Engineer: The target is a histidine phosphatase family protein from Actinomycetota, or possibly one domain of it, and the binder is a 93-residue minibinder.

Target sequence: MRTLELRRHAQRDPAADRLSKQGRAQAQSVGATLAGGYSVVFVSPAQRAAETVAWLLRGLGEQLPAHAVVPGLAAEDNDGTPLAMAGVVAALLDAVPEGERGLAISHTPLIERAVLGLTAAEIEPLAECEGVLLSKADDDAAVEVGELRLR

Starting design: MISRKELEKILIEEGKEFIKEMKQAAKETGTPFNYQQVKSFVTYALYRYYQMQGIKYTEETYEKILDFINEILDPLRPYIDDDYEEALERRAR

In silico complex, binder last:
């Protein structure tokens, strides 16, 4: 069993690529509710995604583990279609070591498109810090998807 | 203890090496390389150094951390020739 917790970044500043004050408080508060124990973090190249990781981990009380910047999480190296986003997310899930948990920070509507590509099902738009939990029982199992809602 | 000026120098040099490596990888794979990736690298490198020093992200330090990131990025801009359009950033919300 391996899992990837894939979340939308916290509330951004309306005019700049950074978190708003409310977004920083949001990410810290959400972080305090998480089980944690992430062995790897995959993050969109956007500054607002990097800041979301920092404030989530501060709320959680954990240090930054091994991490990678993933352009595909912002659709910078693909067309952002359901097929492309499903491919990105499936590859990241496979990169999480067996028995371990990963965290990924991405964007709307890219996460929702990944879910559509993986499952053929639509989900309601994700609010900031909301996401999906992706899981795979073993290398041959189908990816299972659960929603992570804050309301 | 490392001074702010010495840390700035270290991160600029690490940034130059990162840019060199990413340009080579982009050439080999066809994967685009852009300024946002450098910005993300510097952000995480600084976060890692602060984490090692026990410096916490607070509302009092946040703006100073952003200012420092921009100070590190300014010398790196000449090493990035890519005119990557930021329009994709707005569509990734």
């Amino acid at each position: 069993m391996r899992t990837l917790e894939l979340r939308r970044h916290a509330q951004r500043d309306p005019a700049a690529d950074r978190l708003s004050k409310q977004g920083r408080a949001q990410a810290q508060s959400v972080g305090a509710t998480l089980a944690g124990g992430y062995s790897v973090v995959f993050v969109s190249p956007a500054q607002r995604a990097a800041e979301t990781v920092a404030w989530l981990l501060r709320g959680l009380g954990e240090q930054l583990p091994a991490h990678a910047v993933v352009p595909g999480l912002a659709a910078e190296d693909n067309d952002g279609t359901p097929l492309a986003m499903a491919g990105v997310v499936a590859a990241l899930l496979d990169a999480v070591p067996e028995g371990e948990r990963g965290l990924a920070i991405s964007h709307t509507p890219l996460i929702e498109r990944a879910v559509l590509g993986l499952t053929a099902a639509e989900i309601e738009p994700l609010a900031e810090c909301e996401g999906v939990l992706l899981s795979k029982a073993d290398d041959d199992a189908a990816v299972e998807v659960g929603e992570l809602r804050l309301r | 203890m490392i001074s702010r000026k010495e840390l700035e120098k270290i991160l600029i040099e690490e940034g130059k090496e990162f840019i060199k490596e990413m340009k080579q990888a982009a050439k080999e794979t066809g994967t685009p390389f852009n300024y946002q990736q450098v910005k993300s690298f510097v952000t995480y490198a600084l976060y890692r150094y602060y984490q090692m020093q026990g410096i916490k992200y607070t509302e009092e330090t946040y703006e100073k951390i952003l200012d420092f990131i921009n100070e590190i990025l300014d010398p790196l801009r000449p090493y990035i020739d890519d005119d990557y359009e930021e329009a994709l950033e707005r569509r990734a919300r």

How does the binder sit?

Analyst: All structures and effects here come from computation, with nothing measured experimentally. The binder's second helix lies across target P45, A50, V53, A54 and L64. Its third helix faces target R18, R24 and W55, and its tail reaches target R8, H9 and T108.

Engineer: The first substitution is E86F. Binder E86, in the fourth helix, has no steady target contact. Would this disrupt binding?

Analyst: No, it is predicted to enhance binding. F86 rests against target D17, and removing an acid near that aspartate may also ease repulsion. This mutant becomes the current lead.

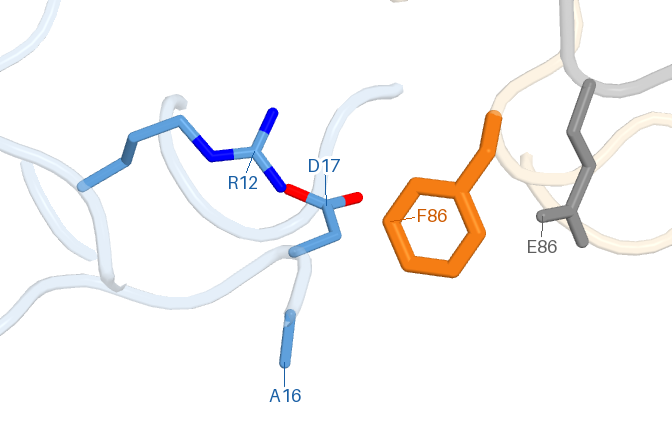
Close-up of E86F with target R12, A16 and D17, showing the old side chain in gray, the new one in orange and target residues in blue. Dashes in these pictures mark polar contacts in a single prediction; a bond that most other predictions lack is treated as absent in the text.

Engineer: Binder E63, in the third helix, forms a salt bridge with target R18. Does E63Y compromise binding relative to the current lead?

Analyst: Yes, severely in the prediction, and no reliable pose emerges. A bulky, neutral ring may suit this arginine-rich patch poorly, though without a pose the cause is uncertain. E63 stays.

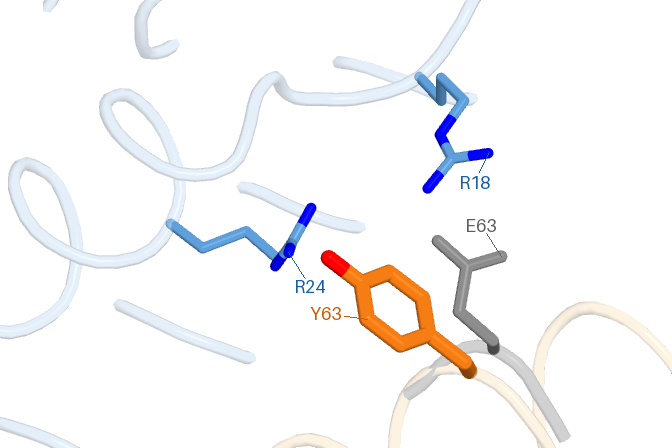
E63Y overlaid on the earlier pose, with target R18 and R24.

Engineer: In the same helix, binder E59 pairs with target R24 and touches W55. What happens to binding in the E59Q mutant?

Analyst: It likely goes down sharply, and the binder cannot be placed with confidence. Glutamine keeps roughly the shape of glutamate without its charge, which suggests the salt bridge matters. The lead keeps E59.

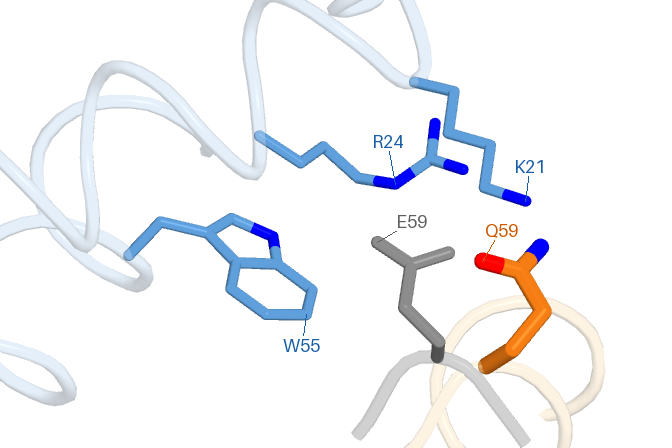
E59Q overlaid on the earlier pose, with target K21, R24 and W55.

Engineer: Binder Y57, in a loop, leans on target A54 and W55, while its backbone hydrogen-bonds to R58. Up, down or flat: how does Y57L affect binding?

Analyst: Up, by prediction. Leucine keeps those contacts and also packs against target R58, so a smaller hydrophobic group may fit better. The second helix shifts its contacts too: binder F41 gains target H67, for example, while binder Y44 loses some packing. L57 joins the lead.

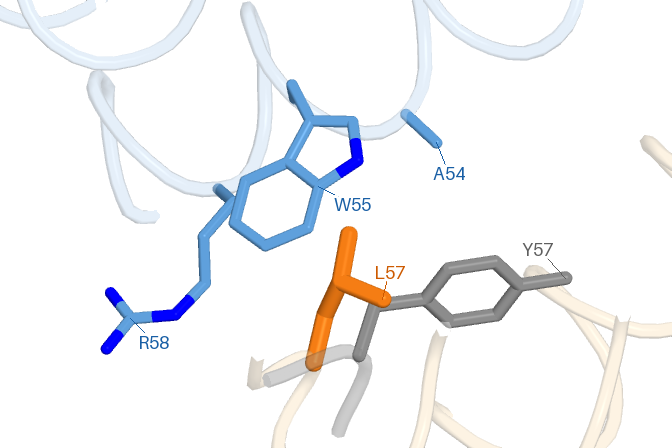
Y57L with target A54, W55 and R58.

Engineer: Next come Q36S and E63D together. Binder Q36, in the second helix, only grazes target D17, P45, Q47 and E76, and binder E63 still pairs with target R18. Does this mutant make the binder stickier?

Analyst: Yes, stickier as modelled, and both substitutions carry forward. S36 hydrogen-bonds to the backbone of target P45, and binder S40 gains target A46, perhaps because the helix settles closer. D63 has no steady contact, so that salt bridge appears dispensable here; the trouble with tyrosine may have been bulk or the loss of nearby negative charge. Neither substitution can be credited alone.

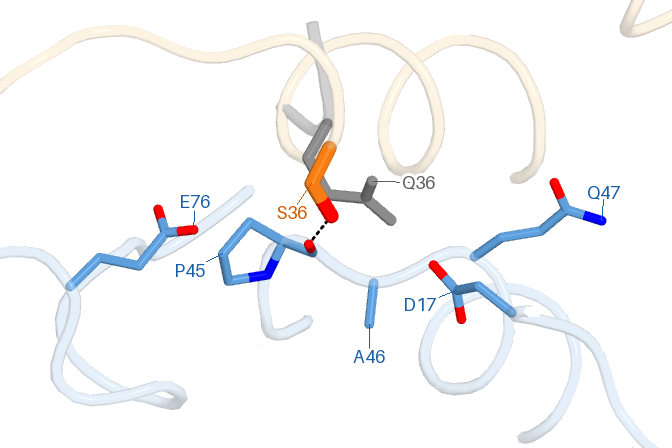
Q36S with target D17, P45, A46, Q47 and E76.

Engineer: Now K39P with S40Y, both in the second helix. Binder K39 brushes target D17 and Q47. Binder S40 hydrogen-bonds to the backbone of target S44 and nestles against P45, A46 and V69. Would the pair be a gain or a loss?

Analyst: A large predicted loss, with no trustworthy pose. Proline can break a helix, and tyrosine may overcrowd the space serine occupies. Either could be responsible, and neither is kept.

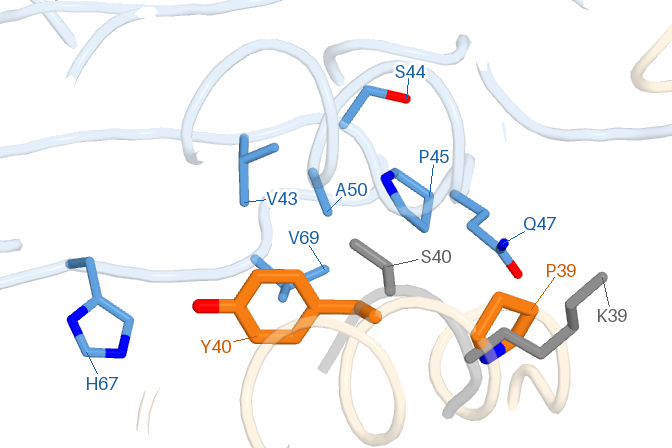
K39P and S40Y with target V43, S44, P45, Q47, A50, H67 and V69.

Engineer: The binder's terminal R93 hydrogen-bonds through its backbone to target R8 and T108, and packs against T108. Would R93D disrupt binding?

Analyst: No, predicted binding looks undisturbed. D93 adds a salt bridge with target R8 and hydrogen bonds to H9 and R48, while binder A92 loses its contacts with target R48 and A74. An acid suits this basic site, but the changes may cancel. The lead keeps R93.

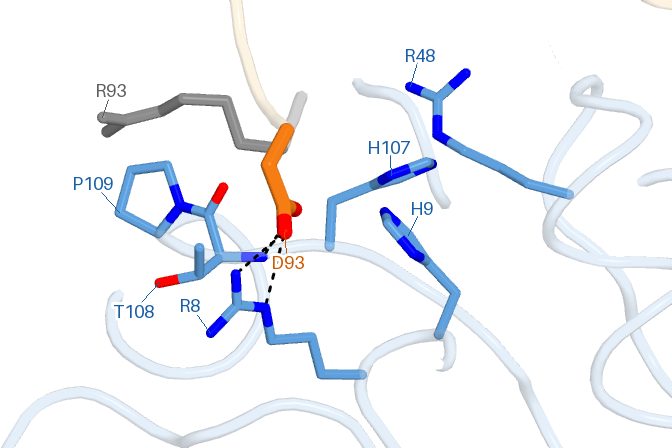
R93D with target R8, H9, R48, H107, T108 and P109.

Engineer: Binder Y44, in the second helix, sits among target V41, A50, V53, L64 and H67, and hydrogen-bonds to the backbone of P65. Does Y44S compromise binding relative to the current lead?

Analyst: Yes, the prediction is far worse. Serine retains only target H67, and binder F41 and R48 lose packing too. The ring probably fills a largely hydrophobic hollow that serine leaves empty. Y44 stays.

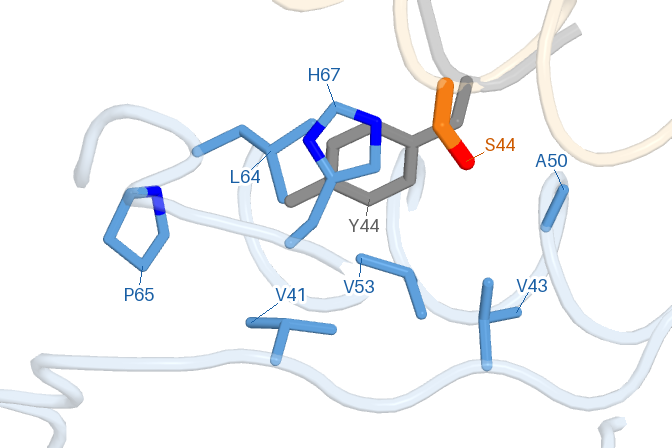
Y44S with target V41, V43, A50, V53, L64, P65 and H67.

Engineer: One turn along, binder R48 lies over target L64, P65 and A66 and hydrogen-bonds to the L64 backbone. What happens to binding with R48K?

Analyst: It likely goes down. Lysine touches only target L64 and loses the hydrogen bond. Since the charge is unchanged, arginine's broad, flat end and its several hydrogen-bond donors seem to be what this loop favors. The arginine remains.

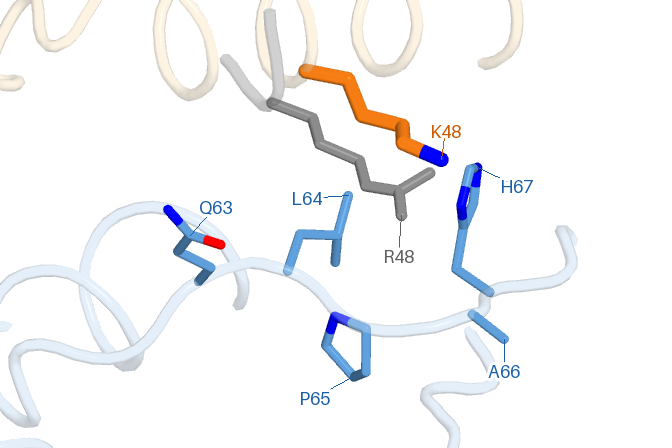
Binder R48K with target Q63, L64, P65, A66 and H67.

Engineer: In the tail, binder A92 touches target A74 and H107, and its backbone hydrogen-bonds to target R48. Is A92Y up, down or flat?

Analyst: Flat, as computed. Tyrosine keeps the same partners, while binder R91 loses a hydrogen bond to the backbone of target A75. There seems to be room for a ring but little reward for it, and the lead is unchanged.

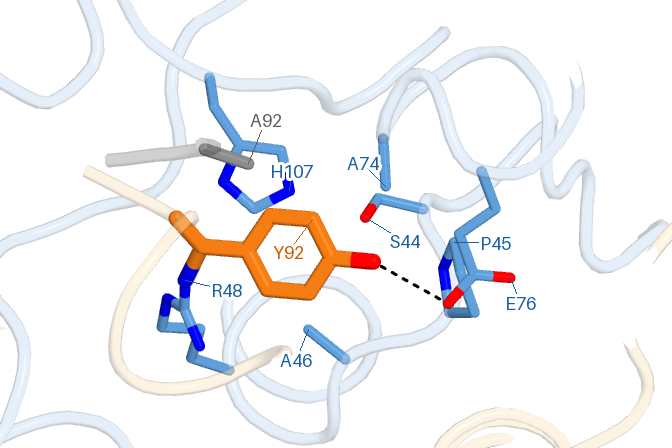
A92Y with target S44, P45, A46, R48, A74, E76 and H107.

Engineer: Binder K56, in a loop, rests against target R58, bringing two positive charges close. Does K56E make the binder stickier?

Analyst: No, it is predicted to be about equally sticky. E56 keeps the packing and turns the repulsion into a salt bridge. Such a pair may be worth little if water surrounds it, but the contacts alone don't explain the tie. K56 stays.

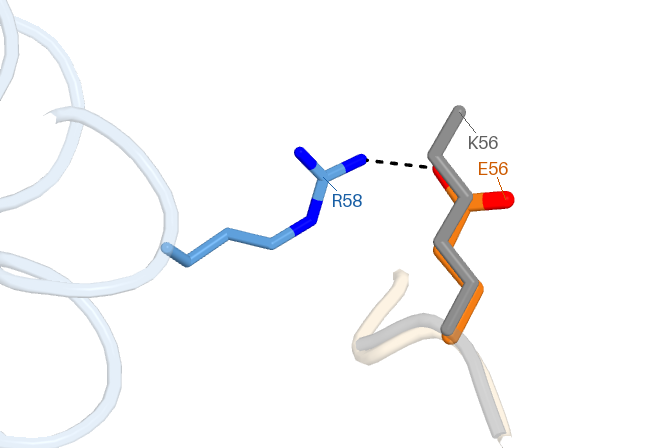
K56E with target R58.

Engineer: Binder T43, in the second helix, packs against target Q47 and A50. Would T43F be a gain or a loss?

Analyst: A loss, in the model. Phenylalanine reaches target E51 and A54 as well, but binder F18, M22 and T31 lose touch with target V69, P71 and D77, respectively. The ring may wedge that side of the binder away. The lead keeps threonine.

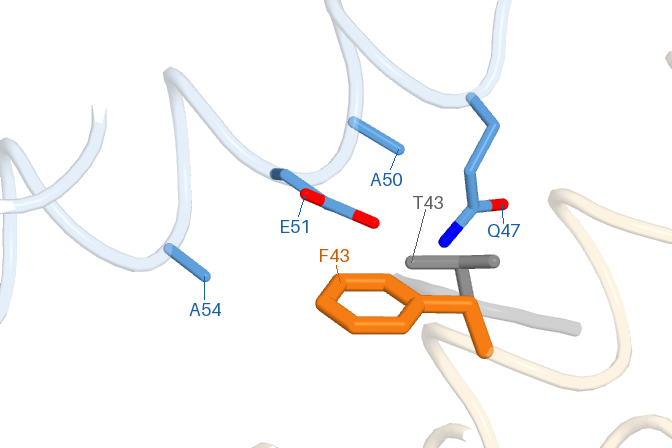
T43F with target Q47, A50, E51 and A54.

Engineer: Binder F18, in the first helix, contacts target V69. Would F18Y disrupt binding?

Analyst: No, binding is expected to hold. Tyrosine only skims V69 and binder M22 loses target P71, while binder K39 pairs with target D17 and binder R91 meets target D79. Those changes may offset each other. F18 remains.

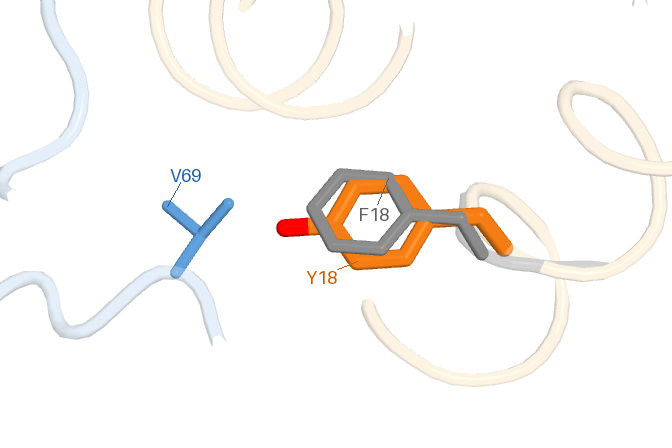
F18Y with target V69.

Engineer: Binder S36 hydrogen-bonds to the backbone of target P45. Does S36M compromise binding relative to the current lead?

Analyst: Yes, predicted binding weakens. Methionine touches target D17 and P45, but the hydrogen bond disappears, as does the contact between binder S40 and target A46. This isolates position 36 and suggests that a short polar side chain suits it. Serine stays.

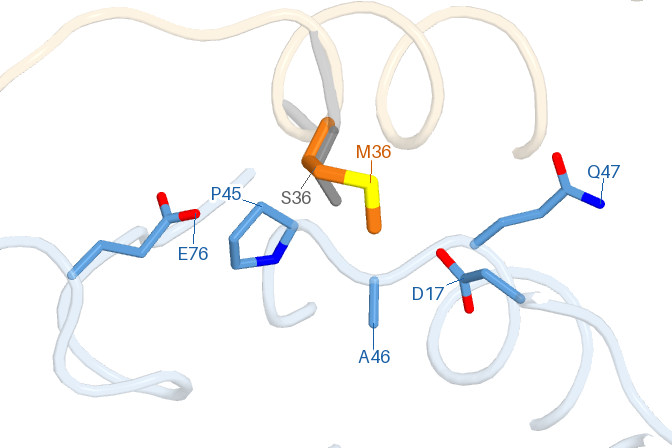
S36M with target D17, P45, A46, Q47 and E76.

Engineer: Binder Y62, in the third helix, hydrogen-bonds to target R18 and E51 and packs against R24, E51 and W55. What happens to binding with Y62W?

Analyst: It likely falls steeply. Tryptophan still hydrogen-bonds to target E51 and picks up A54, but loses R18, R24 and W55. Binder F18, M22 and T31 also lose their contacts. The larger ring probably cannot reproduce tyrosine's fit, or its hydroxyl's ability to both donate and accept hydrogen bonds. Y62 is retained.

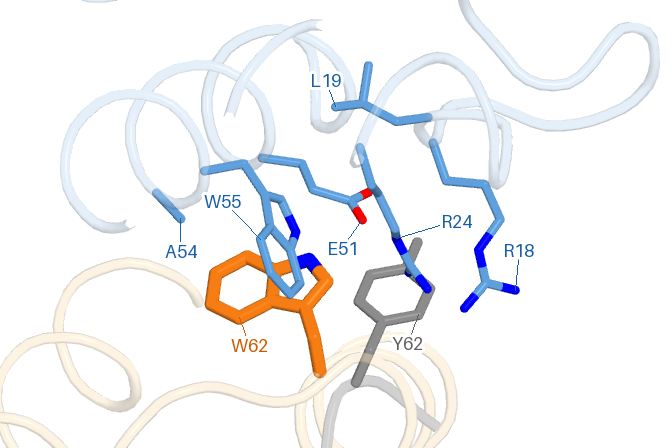
Y62W with target R18, L19, R24, E51, A54 and W55.

Engineer: Binder N34, in a loop, hydrogen-bonds to target E76. Is N34D up, down or flat?

Analyst: Flat, by prediction. D34 puts one acid beside another, but binder S36 now hydrogen-bonds to target E76 and binder K39 forms a salt bridge with target D17, which may compensate. The lead keeps N34.

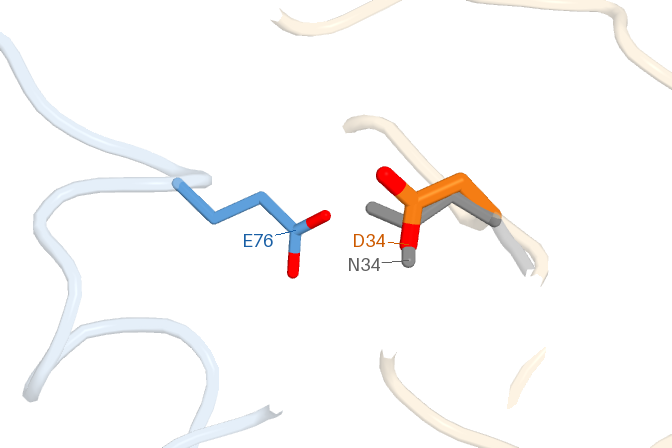
N34D with target E76.

Engineer: Which design is best overall?

Analyst: The one carrying Q36S, Y57L, E63D and E86F. Its predicted binding is far better than the start's, with a confidently modelled interface, although F86 no longer shows a steady contact there.

Final design: MISRKELEKILIEEGKEFIKEMKQAAKETGTPFNYSQVKSFVTYALYRYYQMQGIKLTEETYDKILDFINEILDPLRPYIDDDYEFALERRAR

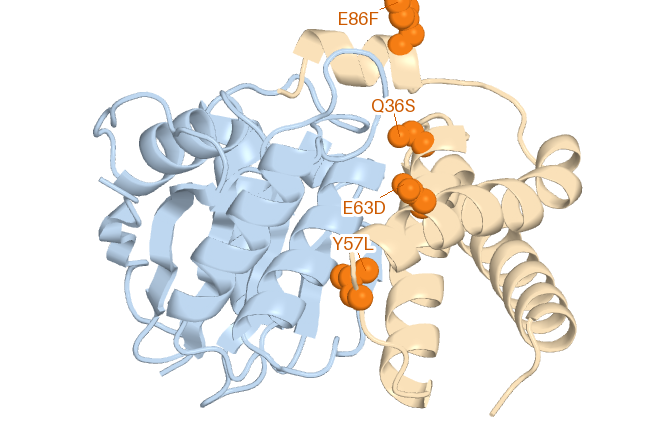
The whole final complex, with the target in pale blue, the binder in pale orange and side chains that differ from the start as orange spheres.

Engineer: So what does this target want from a binder?

Analyst: The predictions favor a closely seated second helix. Binder Y44 fills the hollow by target V53 and L64, and binder R48 holds the adjoining loop. Binder positions 36 and 43 do better with small polar side chains, and serine at 40 fits snugly by target P45.

Toward target R18, R24 and W55, they favor a binder with leucine at 57, an acid at 59, tyrosine at 62 and probably an acid at 63. Phenylalanine beats glutamate at binder position 86, while 18, 34, 56, 92 and 93 tolerate the substitutions tried without benefiting.

They argue against shrinking binder Y44, swapping its R48 for lysine, neutralizing its E59, adding bulk at 43, 62 or 63, placing methionine at 36, or combining proline at 39 with tyrosine at 40. Extra local contacts count for little when the rest of the interface loosens.